Side-chain swaps in a minibinder against bacterial acylphosphatase

The binder covered a patch of bacterial acylphosphatase made up of one face of a helix, the loop leading into it, a nearby strand and a proline-containing loop. It was a 70-residue minibinder with two helices joined by a long loop. Every structure and binding outcome here came from prediction, not measurement.

Target sequence: MTRSYHCVVTGKVQGVFFRAWVNDQAVALNLNGWVRNLNDGKIEVLLQGDEAKVAEMRTRLLVGPPLSQVADLKCEWMDYDTEHKGFEIR

Starting binder: QNHHLTKQQREQQIINQLDDLAAVKLAKFKRDNREELKGREASDTKVPIVMKFYITSQAENDALFEEKLQ

Co-folded model of the target and the binder:
Amino acid sequence: MTRSYHCVVTGKVQGVFFRAWVNDQAVALNLNGWVRNLNDGKIEVLLQGDEAKVAEMRTRLLVGPPLSQVADLKCEWMDYDTEHKGFEIR
Amino acid sequence: QNHHLTKQQREQQIINQLDDLAAVKLAKFKRDNREELKGREASDTKVPIVMKFYITSQAENDALFEEKLQ
Repeated sequence: MTRSYHCVVTGKVQGVFFRAWVNDQAVALNLNGWVRNLNDGKIEVLLQGDEAKVAEMRTRLLVGPPLSQVADLKCEWMDYDTEHKGFEIR
Repeated sequence: QNHHLTKQQREQQIINQLDDLAAVKLAKFKRDNREELKGREASDTKVPIVMKFYITSQAENDALFEEKLQ
């Protein structure tokens, strides 16, 4: 049973390379999970891995890639989730 | 025939496709510029080639987005 960190990113965050950037950052931090665009213009990120690296990833998500504008970041730990063996863009 | 998609759904599909391509572009950029980056993150905008990469790639994707809408 694996803990996951679930985040929803709000702002100018789609169409600005955000998913590609998240994938690159997560791989660099050795985090597993996924990122996807939501139909309401937000981005959803799921992170699994070392808690210190997850915290670093949260800090990076507040900034985003250069052309993004992150207005809000809402994250929470989930007690039950499927283990992910890599990071993927959905 | 994709007439079953709303305009908003079609635009979202195109955005998702271009974001998928962006991951390939970023990986290539990192490989081609490994020495100049020297362990710095590919998102470090203080590195001029990083900022140029994002600006240029955004312009390319904006043009492709318009082309796919037609």

Each trial made one or more swaps in the working design, the best binder up to that point.

Trial 1 made the loop swap S43L, where the serine had rested against target W21. With this swap, binding was predicted to be far better, and it was carried forward. L43 packed against target D24 and made backbone hydrogen bonds to D24 and Q25. Binder A42 also reached Q25, although E41 lost its salt bridge to target R60. The loop seemed to have found a better seat on the target helix.

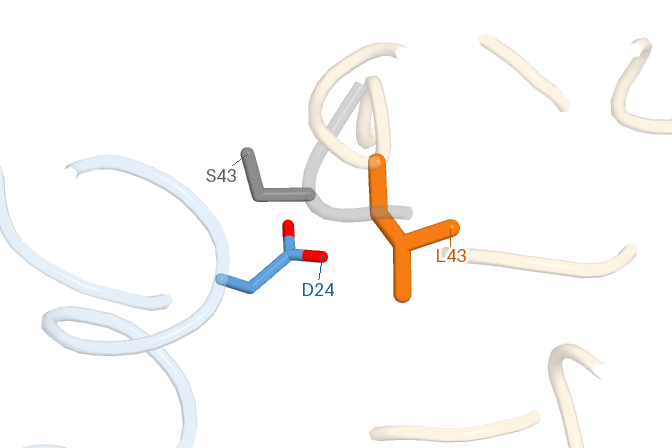
S43L beside target D24, with the old binder laid onto the new pose, the old side chain gray, the new one orange and the target blue. Each close-up shows one of several predicted models, with close polar atoms joined by dashes; only those that persist from model to model count as bonds in the text.

Trial 2 combined E41F and Q58R. E41 had grazed target A28, while Q58, in the second helix, had hydrogen-bonded to the backbone of target G15 and touched V16 and L67. Predicted binding went down sharply. F41 made little contact, and R58 lost the hydrogen bond and lay near target K12. Repulsion between those positive charges may have contributed.

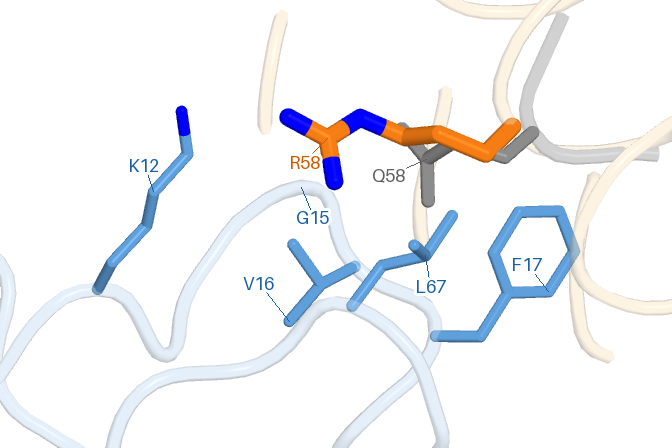
Q58R with target K12, G15, V16, F17 and L67.

Trial 3 made R10K and L21E in the first helix and V47H in the loop, all at positions without steady target contact. There was reason to expect weaker binding. The new side chains did not engage the target either, and binder Y54 even gained contact with target P65, so the contacts did not explain the loss.

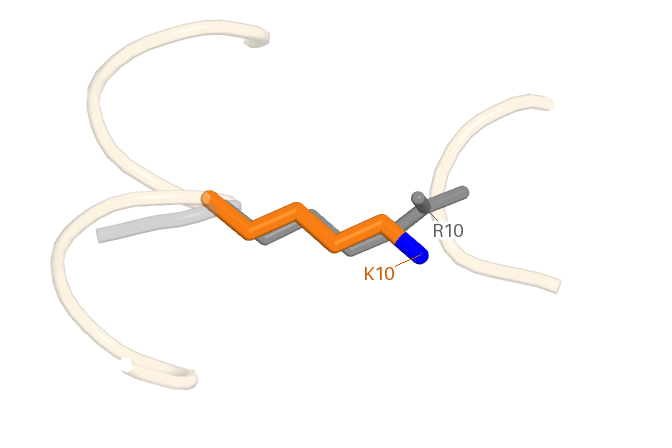
R10K, with no target residue near enough to draw.

Trial 4 introduced D20Q, R40Q and L43K. D20, in the first helix, had formed a salt bridge with target R19, R40 had brushed target A28, and L43 had held target D24 and Q25. When these swaps went in, the modelled complex was much weaker. The salt bridge disappeared, K43 lay against target R60, and the binder shifted, losing contacts with target Q14. Removing either the charge pair or the loop's hold could have unseated it.

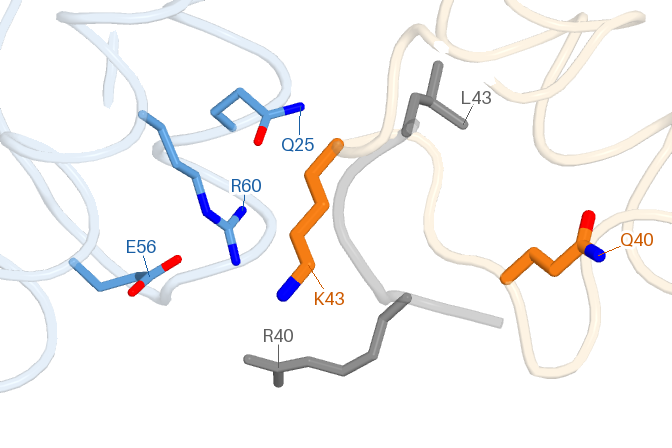
L43K and R40Q with target Q25, E56 and R60, the old binder laid onto the new pose.

Trial 5 paired Q12W in the first helix with N61L in the second. Q12 had hydrogen-bonded to target Q14, and N61 had touched target F17. This variant was expected to bind more tightly than the working design, and replaced it. W12 kept the Q14 bond, added one to the backbone of target L38, and packed against L38 and N39, although binder N16 lost its backbone bond to target R19. L61 offered F17 a nonpolar partner. Either swap could have supplied the gain.

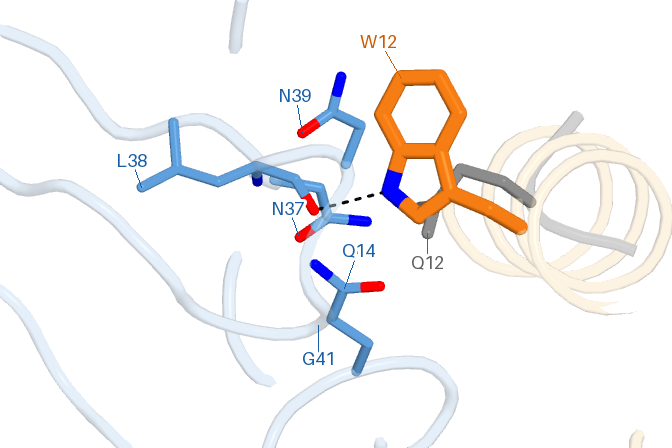
Q12W with target Q14, N37, L38 and N39.

Trial 6 tried A42V and Y54V. A42 had touched target Q25, and Y54, in the second helix, had lain against target F17 and P66. The variant was dropped, with far worse predicted binding. It could not be placed reliably on the target. Valine was perhaps too short to replace the tyrosine ring, though A42V may also have mattered.

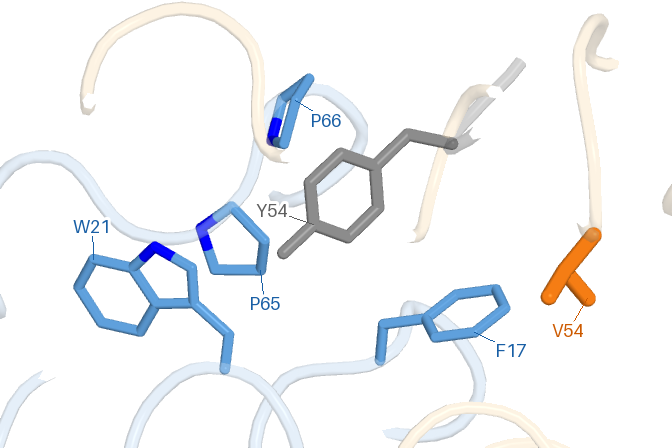
Y54V laid onto the earlier pose, with target F17, W21, P65 and P66.

Trial 7 made L26F, Q58H and L61S. L26 had touched target A20, Q58 had met target G15, V16 and L67, and L61 had touched target F17. With these swaps, predicted binding was much poorer. F26 reached target F17 and W21, and H58 kept the glutamine's contacts, but binder F53 and Y54 came off F17 and W12 lost its bond to target Q14. The added ring may have crowded the packing around F17, and serine offered less nonpolar surface there.

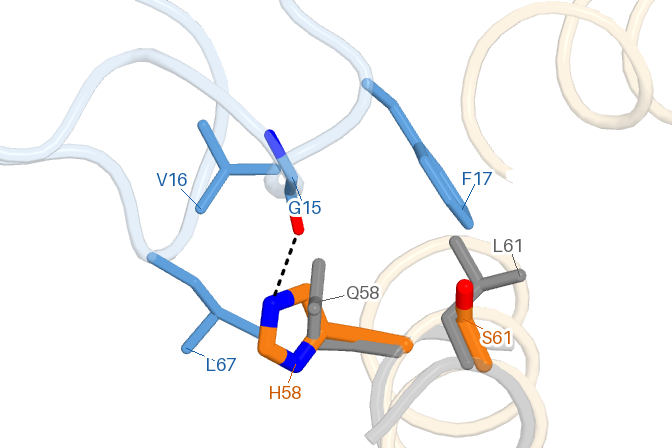
Q58H and L61S with target G15, V16, F17 and L67.

Trial 8 made A42N and Y54M, replacing the alanine on target Q25 and the tyrosine on target F17 and P66. Computed binding fell steeply. N42 added a hydrogen bond to Q25 and M54 kept the same partners, while binder W12 lost its bond to target Q14. These contacts hardly explained so large a fall, though a flat ring may suit phenylalanine and proline better than a flexible chain does.

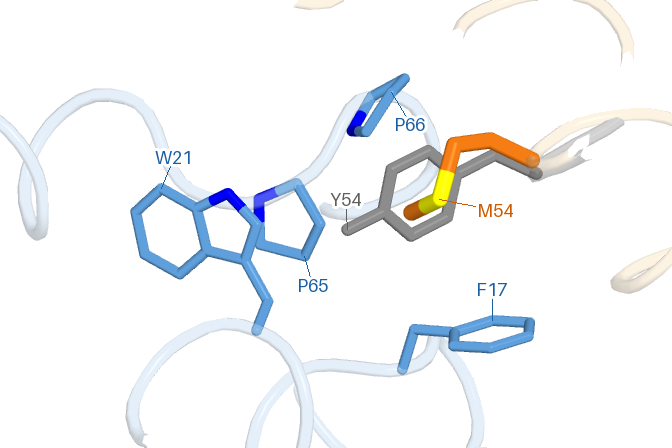
Y54M with target F17, W21, P65 and P66.

Trial 9 made only M51V, where the methionine, in the second helix, had leaned on target P66. There was reason to expect much weaker binding. No dependable pose emerged. The short, branched valine probably failed to reach the proline, or suited the helix less well.

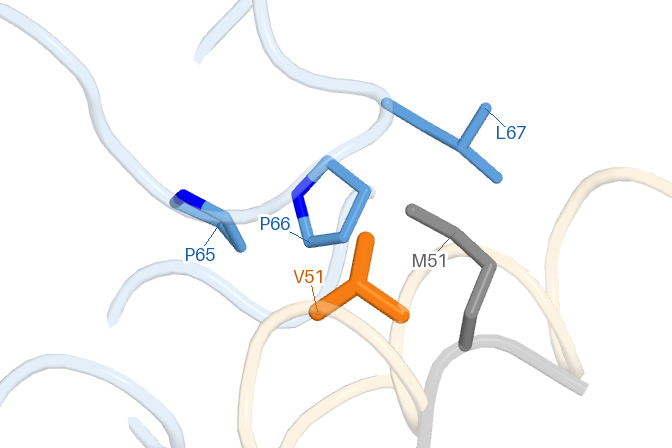
M51V laid onto the earlier pose, with target P65, P66 and L67.

Trial 10 combined F53R and L61F, both at positions touching target F17. When they were introduced, the predicted complex was far weaker. Its geometry was uncertain, but adding charge or bulk could have disrupted the nonpolar cluster around F17.

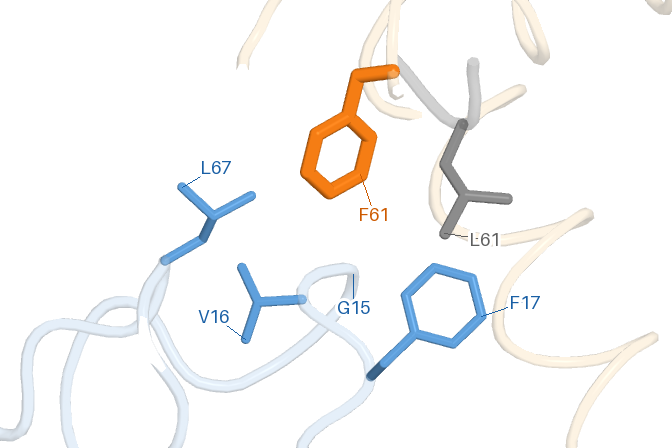
L61F with target G15, V16, F17 and L67.

Trial 11 changed the first helix with W12Y, D19F and K30H. W12 had engaged target Q14, L38 and N39, D19 had hydrogen-bonded to target N37 and the G15 backbone, and K30 had formed a salt bridge with target D24. The variant was expected to bind far more weakly than the working design. It had no trustworthy pose. Lost polar pairing was a plausible cause, since phenylalanine cannot make aspartate's hydrogen bonds and histidine is mostly uncharged.

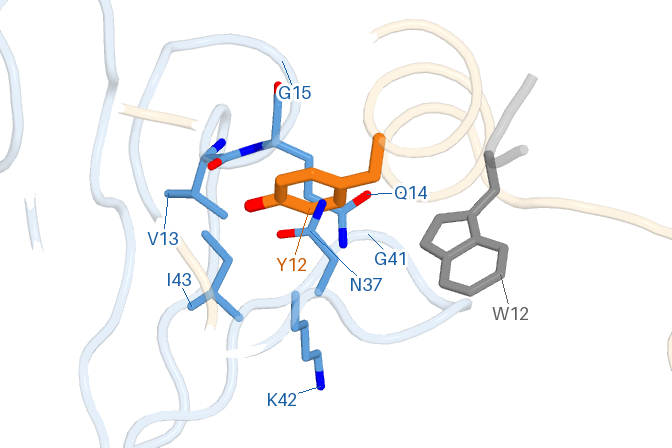
W12Y laid onto the earlier pose, with target Q14, G15, N37 and G41.

Trial 12 made W12Q, R40D and S57G. W12 had contacted target Q14, L38 and N39, R40 had lacked a steady partner, and S57 had touched target F17. The variant was a keeper, predicted to bind better, and became the working design. Q12 retained Q14 and N39, D40 and G57 only skimmed target A28 and F17 respectively, and binder K30 added packing against target D24. The source of the gain was unclear, but the tryptophan appeared dispensable.

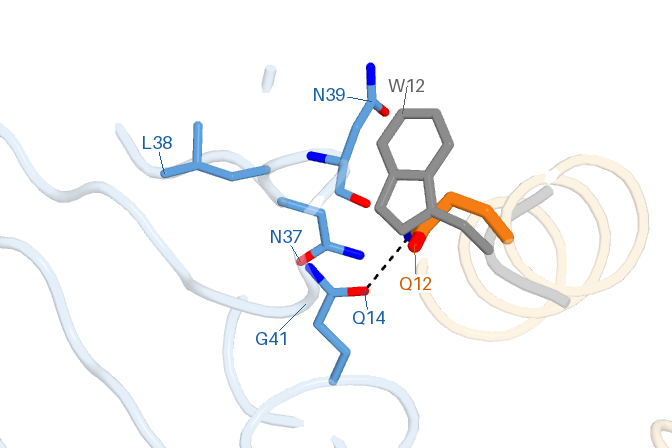
W12Q with target Q14, N37, L38 and N39.

Trial 13 introduced N16D, D20S and Q58R. N16 had hydrogen-bonded to target N37, D20 had paired with target R19, and Q58 had bonded to the target G15 backbone. With these swaps, binding was predicted to be far poorer. The binder's placement was unreliable. Losing D20 and gaining R58 had each accompanied earlier losses, making both suspects.

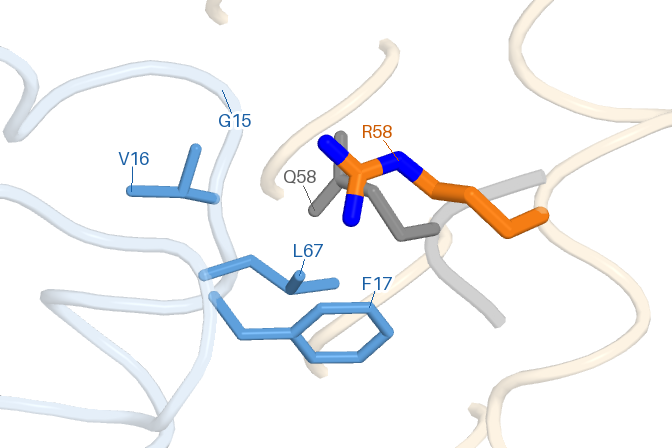
Q58R laid onto the earlier pose, with target G15, V16, F17 and L67.

Trial 14 made N16Q, E41K and L43K. N16 had bonded to target N37, E41 had grazed target A28, and L43 had held target D24 and Q25. Modelled binding dropped a long way. No clear pose remained. As in trial 4, lysine at 43 may have unsettled the loop, though it was never tested alone.

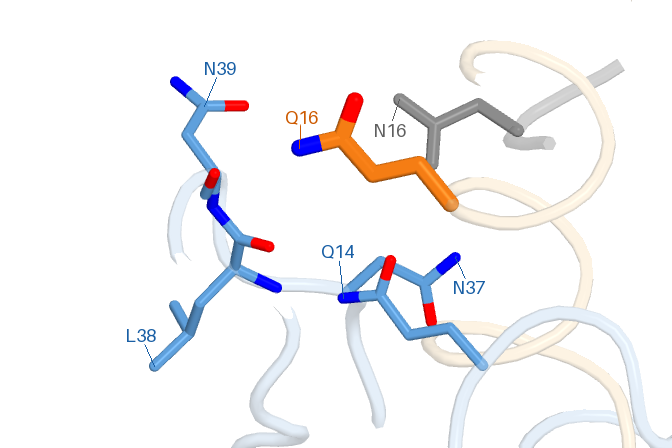
N16Q laid onto the earlier pose, with target Q14, N37, L38 and N39.

Trial 15 tested N16D alone, at the hydrogen bond to target N37. There was reason to expect binding to be about as strong as before, and the working design stayed. D16 kept the bond, presumably because aspartate also offers an accepting oxygen. This suggested that the loss in trial 13 involved D20S, Q58R or both.

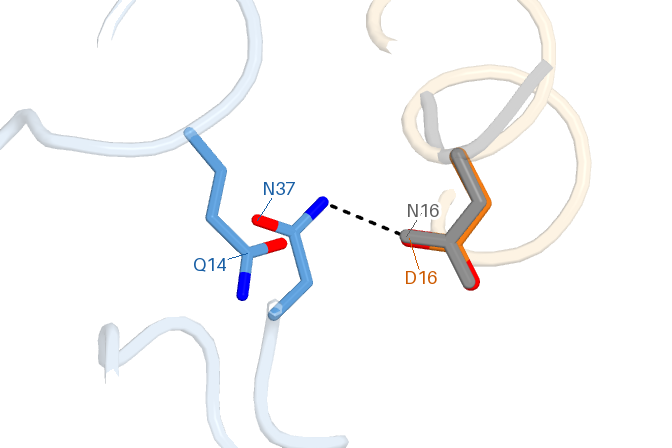
N16D with target Q14 and N37.

Trial 16 made L43M, where the leucine had held target D24 and Q25. When it was introduced, the computed complex was essentially no different, and leucine was retained. M43 made the same backbone bonds and packing, suggesting that either sizeable nonpolar side chain could seat the loop.

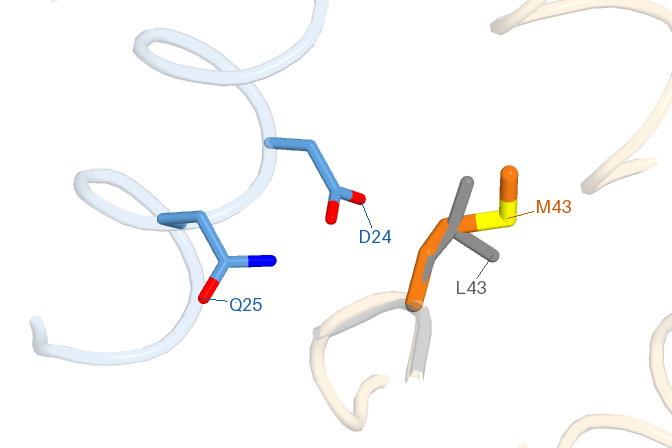
L43M with target D24 and Q25.

Trial 17 combined A23K, F53V and Y54H. A23 had lightly touched target A20 and I89, F53 had met target F17, and Y54 had spanned target F17, P65 and P66. This variant was expected to bind much more weakly than the working design. Its pose was unresolved. Thinner nonpolar cover over F17 was a likely contributor, and the long lysine may have been hard to accommodate.

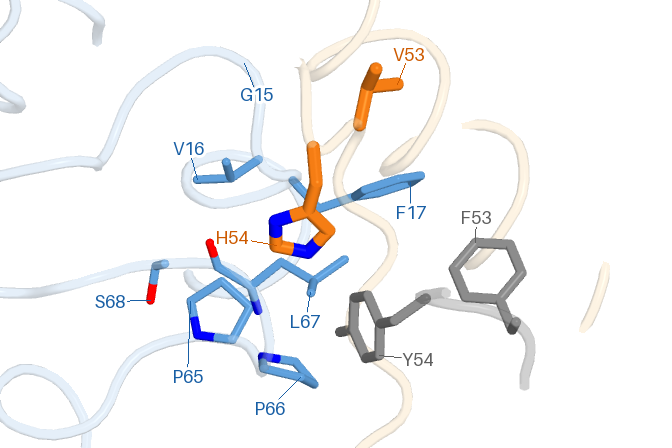
Y54H and F53V laid onto the earlier pose, with target F17, P65, P66 and L67.

The best design came from trial 12 and was predicted to bind far better than the start, with a confidently modelled interface. It carried R40D, S43L, S57G and N61L, position 12 having returned to glutamine.

Final binder: QNHHLTKQQREQQIINQLDDLAAVKLAKFKRDNREELKGDEALDTKVPIVMKFYITGQAELDALFEEKLQ

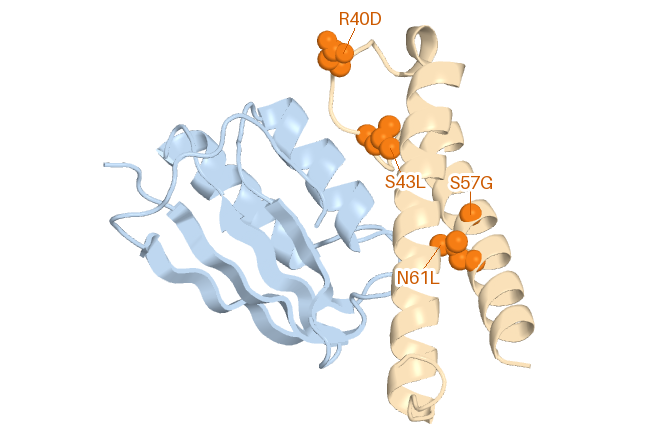
The final complex, with the target pale blue, the binder pale orange and side chains that differ from the start as orange spheres.

The predictions favored a binder that covered target F17, P65 and P66 with nonpolar and aromatic side chains, here M51, F53, Y54 and L61. They also favored leucine or methionine at binder position 43, with backbone bonds to target D24 and Q25. Single swaps supported positions 43 and 51, while the case for the other three rested on combined swaps and contacts.

Around that core, the favored polar pairs, binder first, were Q12 with Q14, N16 or D16 with N37, D19 with G15 and N37, D20 with R19, K30 with D24, and Q58 with the G15 backbone. The clearest thing to avoid was valine at binder position 51. Less certainly, the predictions argued against lysine at 43, arginine at 58, removing the charge at 20, and replacing F53 or Y54.